# Antibody edits against a bacterial nuclear transport factor 2 family protein

Target: MGFGWGIAVDAADRNTGQLTEAAFQAWLEGYKAAWENGDPDAVTALFAGDAAYRETPFRPAMQGRDEIRDYWRAGAQDAQREVSFGYEIWAVSGAVGICRWWARFQRVKDGERVELDGVFRCVFGESGEGVPLCRSLEEWWHRRTL

Starting antibody Fv: VH: QVQLQQSGADLVRPGASVKLSCTASGFDLTSDEMHWVKQRPEQGLEWIGRINPGSGDAKYAPKFQDKATLTADTSSNTAYLQLSSLTSEDTAVYYCGREEAFVSWGQGTTLTVSS VL: DIVMTQSQKLMSTSVGDRVSITCKASQIIYNMLAWYQQKPGQSPKPLIYLGTLRLTGVPDRFTGSGSGTDFTLTINNVQSDDLADYFCLQLIKDVLTFGAGTKLELK

Co-folded model of the target and the binder:
Amino acid sequence: MGFGWGIAVDAADRNTGQLTEAAFQAWLEGYKAAWENGDPDAVTALFAGDAAYRETPFRPAMQGRDEIRDYWRAGAQDAQREVSFGYEIWAVSGAVGICRWWARFQRVKDGERVELDGVFRCVFGESGEGVPLCRSLEEWWHRRTL
Amino acid sequence: QVQLQQSGADLVRPGASVKLSCTASGFDLTSDEMHWVKQRPEQGLEWIGRINPGSGDAKYAPKFQDKATLTADTSSNTAYLQLSSLTSEDTAVYYCGREEAFVSWGQGTTLTVSS
Amino acid sequence: DIVMTQSQKLMSTSVGDRVSITCKASQIIYNMLAWYQQKPGQSPKPLIYLGTLRLTGVPDRFTGSGSGTDFTLTINNVQSDDLADYFCLQLIKDVLTFGAGTKLELK
Repeated sequence: MGFGWGIAVDAADRNTGQLTEAAFQAWLEGYKAAWENGDPDAVTALFAGDAAYRETPFRPAMQGRDEIRDYWRAGAQDAQREVSFGYEIWAVSGAVGICRWWARFQRVKDGERVELDGVFRCVFGESGEGVPLCRSLEEWWHRRTL
Repeated sequence: QVQLQQSGADLVRPGASVKLSCTASGFDLTSDEMHWVKQRPEQGLEWIGRINPGSGDAKYAPKFQDKATLTADTSSNTAYLQLSSLTSEDTAVYYCGREEAFVSWGQGTTLTVSS
Repeated sequence: DIVMTQSQKLMSTSVGDRVSITCKASQIIYNMLAWYQQKPGQSPKPLIYLGTLRLTGVPDRFTGSGSGTDFTLTINNVQSDDLADYFCLQLIKDVLTFGAGTKLELK
């Protein structure tokens, strides 16, 4: 029986630090809850202390929990309401999880209803004995108004 | 292998200060936030605070704001907890932990404050 | 601060029994809760992350359940090796708070 502490769902997964689909699922449920409730503290708890969060390939990544929290405070908490979030896991390989996701919300400033549909590429922590904390999140998405 | 090695047990007098250490191996201290907790006999765990070793920024639980000082030395991969103005209430086991989820724990340091 | 309440401080059980240890948060914490086991003279050992995710090396007789404010750690078929203190921790706020613990002992 493999005995390093790490991400595991079933007793058969003895590779510490390797992401499982169940661990990625649980992490995404946390992400979903954080966004739907506009809660920056909840989302930053899902990231490692030095995590990179690249919301678009055209801007520098946010670095660390404070920048992620500020981004989420301005967006998810202050600028959006009535958020719904869904996802479909496409792949889990090594420390990497890839999912398609979609979200709908209303913009606070003008009431416009927005739909996003995109992809996350998430890289999780190494420790082998640690829990699944995201160290790098990259996203690509399309936007439309409804 | 990830490991957090804490300094050995210490016996100190009331009114003194003490500095407890937590040395990381198997990972770079700057990649995580480091947390400290206090456990008194027959009591639960109390969170003292956390430090971001890269920036040096620390946050404390209100009851430890004037008791504890968290620092880190990234060149030695070591986090520190300094406790000041010691009283018998500071007698406890102190743990360091990696990240908010305490993905790794140190082995604990027993501090005894006795006249 | 979020108060985490474990209403049972001590639970007596027998080998082979099913035990449920509860933890209640003073506000909604979604699934952001972890469970730890601590044996005498040892540091705590993580068991469950994000309410339900069992960590590597944790026997499948340990099950985490619940979300929101009410969480349960269930131990099926209790073994003598399971006699320990059990703590919950909320993961959502910067100021971390633990439950006071539940000691599991043999009858």

The site combines an alanine-rich helical surface, a hydrophobic loop stretch (V131, P132, L133) and charged residues such as D41 and R65. Binder residues carry the label VH or VL, and all others are the target's. Numbering is sequential along each chain. All structures and effects on binding are computed, not measured in a laboratory. Each trial is compared with the reference, the best design so far.

## Trial 1

VL L55 rests against V131, and VL I92 against A42. What do VL L55->Y and VL I92->L do?

Prediction: The pair is expected to impair binding and is dropped. Both positions keep their partners, so the contacts leave the loss unexplained.

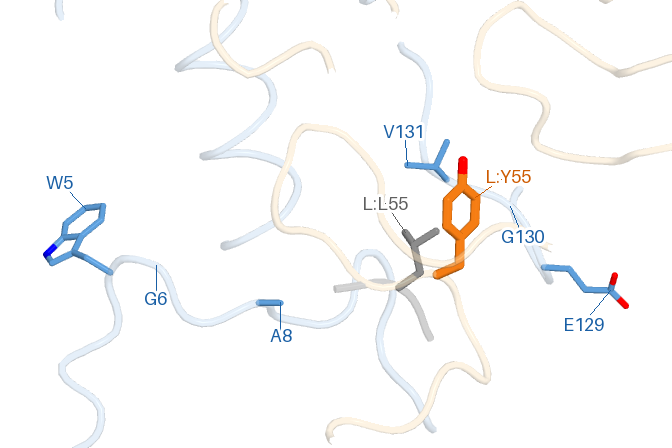
VL L55->Y near target G130 and V131, with the old side chain gray, the new one orange and target residues blue. In every panel, a dashed line is a polar contact in that particular model; the text follows the consensus of the predictions, so the two can differ.

## Trial 2

VH E33 touches G49 and forms a salt bridge with R65, while VL I92 meets A42. How do VH E33->D and VL I92->L fare?

Prediction: Computed binding is about the same, and the reference stays. The shorter aspartate loses the bridge, while leucine adds contact with D41, possibly compensating.

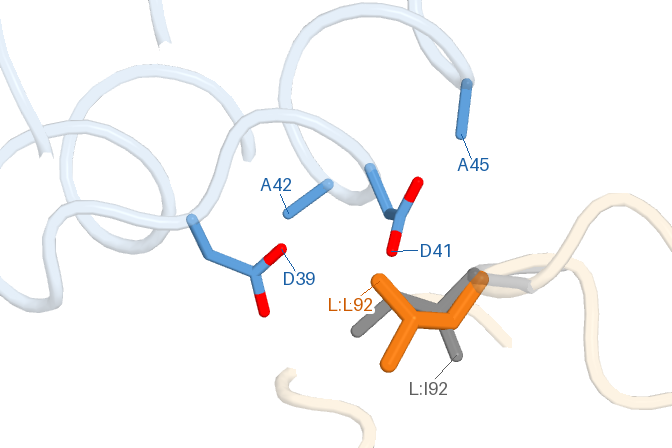
VL I92->L near target D41 and A42.

## Trial 3

The backbone of VH S31 hydrogen-bonds to R135. What if VH S31->K accompanies VL I92->L, beside A42?

Prediction: The score hardly moves, and neither edit is kept. Leucine again reaches D41. The R135 bond persists, probably because it needs no particular side chain.

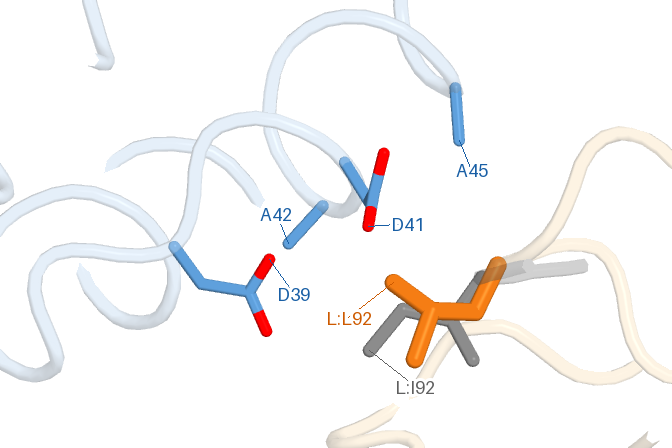
VL I92->L beside target D39, D41, A42 and A45.

## Trial 4

VH V103 and VL L55 both lean on V131. What follows from VH V103->M and VL L55->D?

Prediction: The edits are predicted to destabilize the complex and are discarded. The binder shifts, with methionine touching E129, V131 and L133 and aspartate only grazing G130. Losing leucine's nonpolar contact may outweigh methionine's reach.

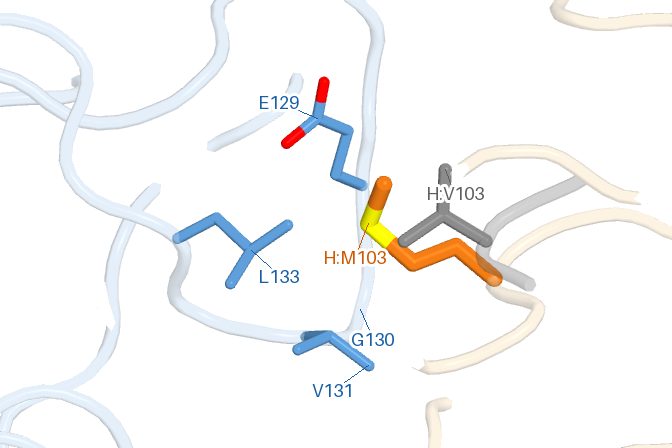
VH V103->M near target E129, V131 and L133.

## Trial 5

Framework residue VL Y49 lies against V131 and P132, while VL T56 has no steady partner. What do VL Y49->D and VL T56->D bring?

Prediction: This variant is far inferior by the score and is dropped. No reliable bound arrangement emerges. Replacing an aromatic ring with a charge beside the hydrophobic loop is a plausible cause, though neither edit is isolated.

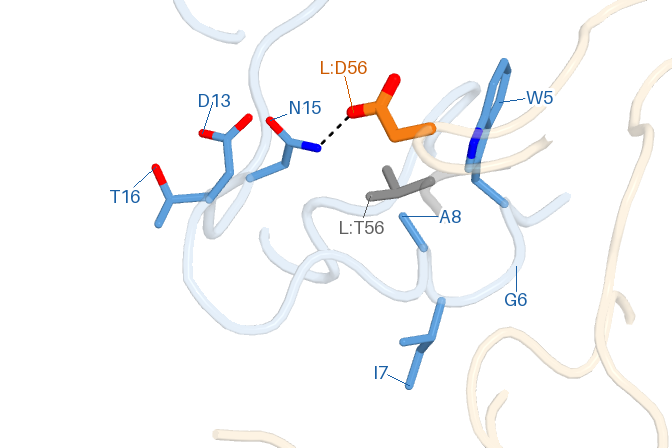
VL T56->D with target W5, I7 and D13.

## Trial 6

VH L29 has no steady contact, VH S31 bonds to R135, and VL L55 touches V131. How do VH L29->I, VH S31->E and VL L55->Y fare?

Prediction: Together they are predicted to impair binding, so the reference holds. The R135 and V131 contacts survive. The tyrosine, shared with trial 1, is a suspect, but the contacts show no clear cause.

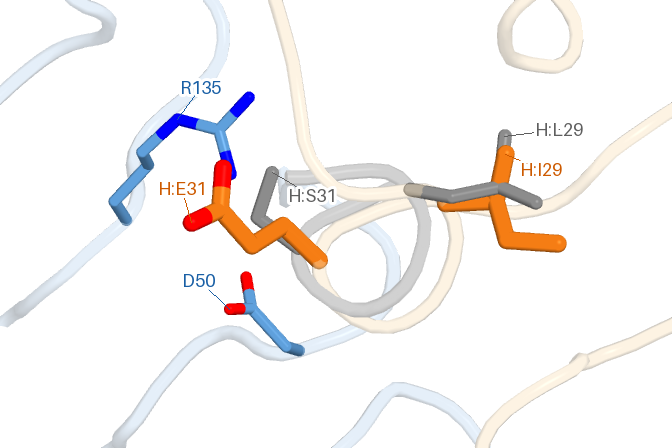
VH S31->E and VH L29->I near target D50 and R135.

## Trial 7

VH F27 lacks a steady partner, and VL L91 only brushes A45. What happens with VH F27->V and VL L91->I?

Prediction: Modelled binding is essentially unchanged, and neither edit is kept. Both positions remain marginal, which may explain the tolerance. VH D32 switches its salt bridge from R135 to R65.

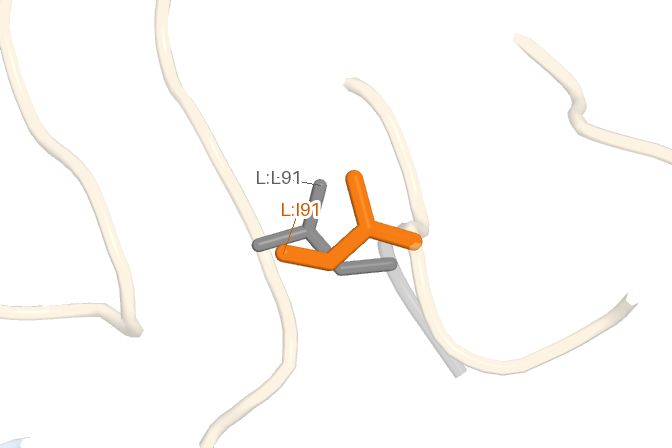
VL L91->I, with no target residue close enough to draw.

## Trial 8

VH E33 and, in CDR-H3, VH E100 both form salt bridges with R65. What do VH E33->D and VH E100->P do?

Prediction: The pair is predicted to improve binding and enters the reference. Aspartate holds a bridge to R65, while proline settles against S127, V131 and L133. Its nonpolar ring probably suits this loop, although the two edits' contributions are not separated.

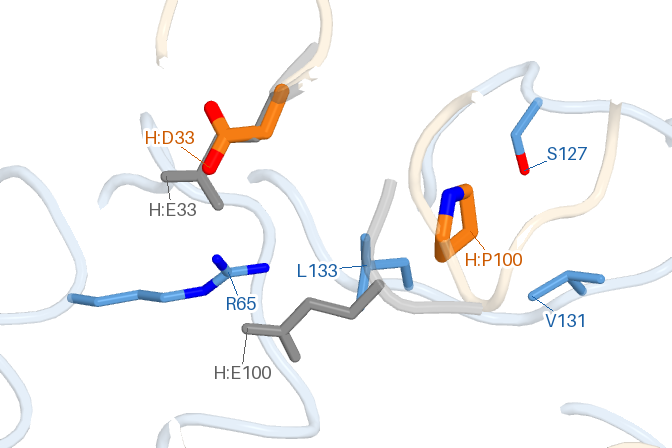
VH E100->P and VH E33->D near target R65, V131 and L133, with the old binder laid onto the new pose.

## Trial 9

VH R50 sits near the similarly charged R65, and VH R98 grazes E126 and S127. VL Y30 touches A33, N37 and A42 and hydrogen-bonds to D39. What comes of VH R50->N, VH R98->T and VL Y30->K?

Prediction: The set is predicted to destabilize the complex greatly and is discarded. The binder cannot be placed with confidence. Losing tyrosine's broad footprint may contribute.

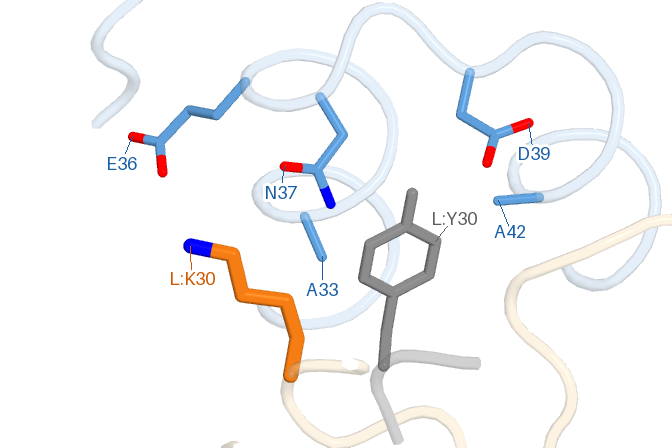
VL Y30->K with target A33, N37, D39 and A42.

## Trial 10

VH R98 skims E126 and S127. In CDR-L2, VL L50 meets A26, and VL L53 meets A22, A23 and P132. How do VH R98->I, VL L50->Q and VL L53->Y fare?

Prediction: By the score the result is far inferior, and the reference stays. Its contacts are too uncertain to read. Polar glutamine and bulky tyrosine may fit the alanine surface poorly, but losing VH R98, as in trial 9, could also matter.

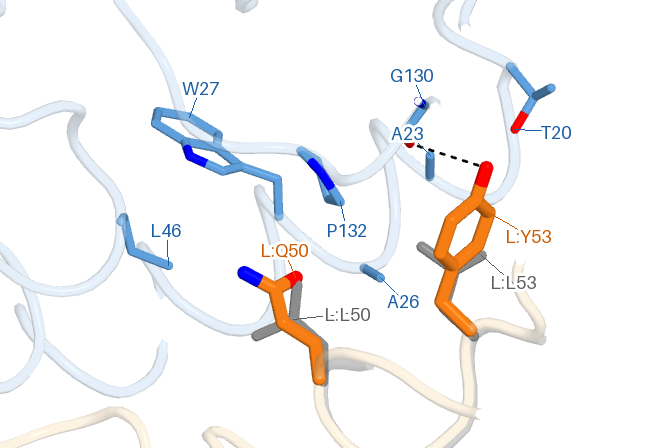
VL L53->Y and VL L50->Q with target A23, A26 and P132.

## Trial 11

VH S31 still bonds to R135, and VL L55 touches V131. What do VH S31->E and VL L55->Y do to this reference?

Prediction: They are expected to impair binding and are dropped. The backbone bond remains and tyrosine touches G130 and V131, but VH P100 loses S127 and VL T56 loses a hydrogen bond to the E129 backbone. The larger ring may fit this loop less well than leucine.

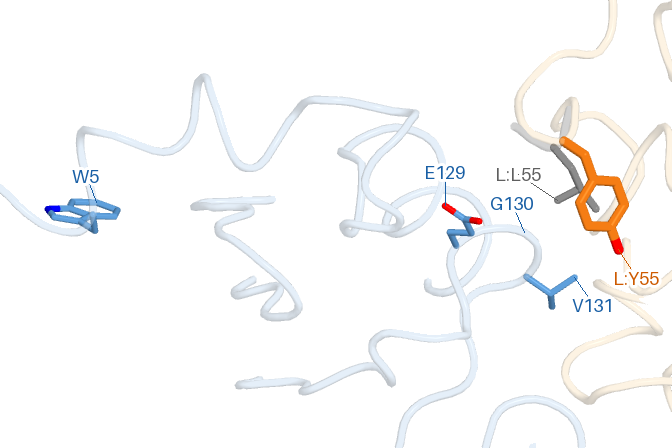
VL L55->Y near target E129, G130 and V131.

## Trial 12

VL R54 has no steady partner. In CDR-L3, VL I92 touches D41 and A42, and VL K93 forms a salt bridge with D41. What about VL R54->F, VL I92->Y and VL K93->Y?

Prediction: Inferior by the score, this variant is set aside. VL Y92 gains a hydrogen bond to D39, but VL Y93 merely brushes T44. The lost salt bridge may cost more than the new bond repays.

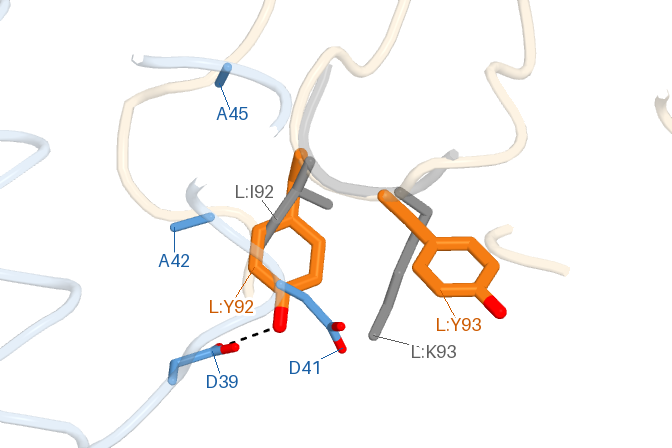
VL I92->Y and VL K93->Y near target D39, D41 and A42.

## Trial 13

VH R50 lies near R65, while VL R54 makes no lasting contact. What follows from VH R50->Q and VL R54->S?

Prediction: Computed binding stays about level, and the reference is retained. Glutamine removes a like-charge pairing but scarcely reaches R65. Contacts lost at S127 and E129 may offset any relief.

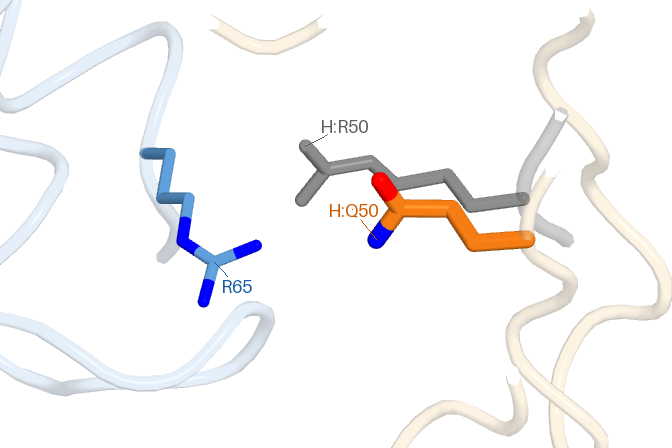
VH R50->Q near target R65.

## Trial 14

VH N52 has no steady contact, VH E99 forms a salt bridge with R65 and touches L133, and VL I92 meets D41 and A42. How do VH N52->D, VH E99->R and VL I92->L fare?

Prediction: The three are predicted to stabilize the complex and are carried forward. VH R99 hydrogen-bonds to the F47 backbone and lies against R65 despite their like charges. VH D52 has no steady partner, and VL L92 keeps both neighbours.

Elsewhere, VH D32 trades its R135 bridge for a hydrogen bond to the G49 backbone, VH S104 bonds to E129, and like-charge pairings at VH R50 and VH K59 disappear. This rearrangement may explain the gain, but no single edit can be credited.

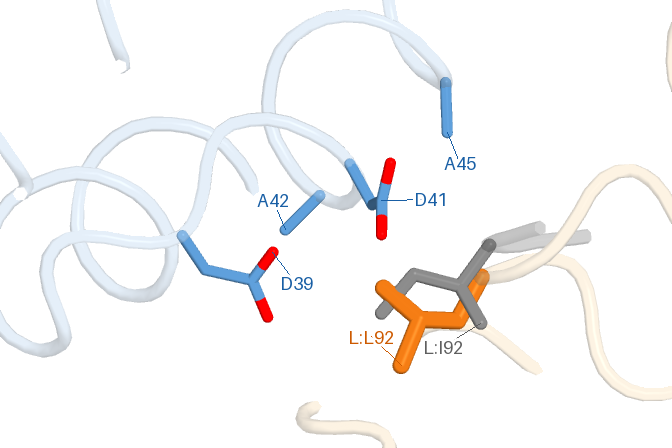
VL I92->L next to target D41 and A42.

## The overall best design

The best design carries VH E33->D, VH N52->D, VH E99->R, VH E100->P and VL I92->L, and its interface is predicted with confidence.

Final sequence: VH: QVQLQQSGADLVRPGASVKLSCTASGFDLTSDDMHWVKQRPEQGLEWIGRIDPGSGDAKYAPKFQDKATLTADTSSNTAYLQLSSLTSEDTAVYYCGRRPAFVSWGQGTTLTVSS VL: DIVMTQSQKLMSTSVGDRVSITCKASQIIYNMLAWYQQKPGQSPKPLIYLGTLRLTGVPDRFTGSGSGTDFTLTINNVQSDDLADYFCLQLLKDVLTFGAGTKLELK

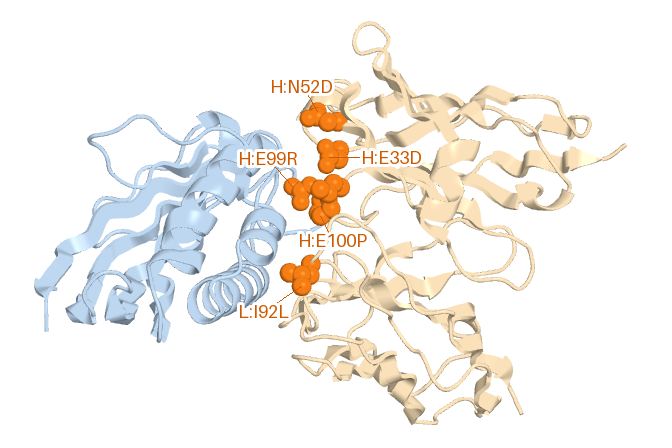
The whole final complex, with the target pale blue, the binder pale orange and side chains that differ from the start as orange spheres.

## What this target wants

The predictions favor nonpolar cover for the V131 to L133 loop, supplied by VL Y49, VL L55, VH P100 and VH V103. On the helices, they favor aromatic VL Y30 and aliphatic VL M32, VL L50 and VL L53, with leucine or isoleucine at VL position 92. Salt bridges join VL K93 to D41, VH R98 to E126, and VH D32, VH D33 and VL D94 to R65, while VH R99 donates a hydrogen bond to the target backbone.

Because the edits come in groups, the cautions are inferences. The predictions argue against tyrosine or aspartate at VL position 55, charges replacing VL Y30 or VL Y49, polar or bulky replacements for VL L50 and VL L53, and giving up VL K93 or VH R98.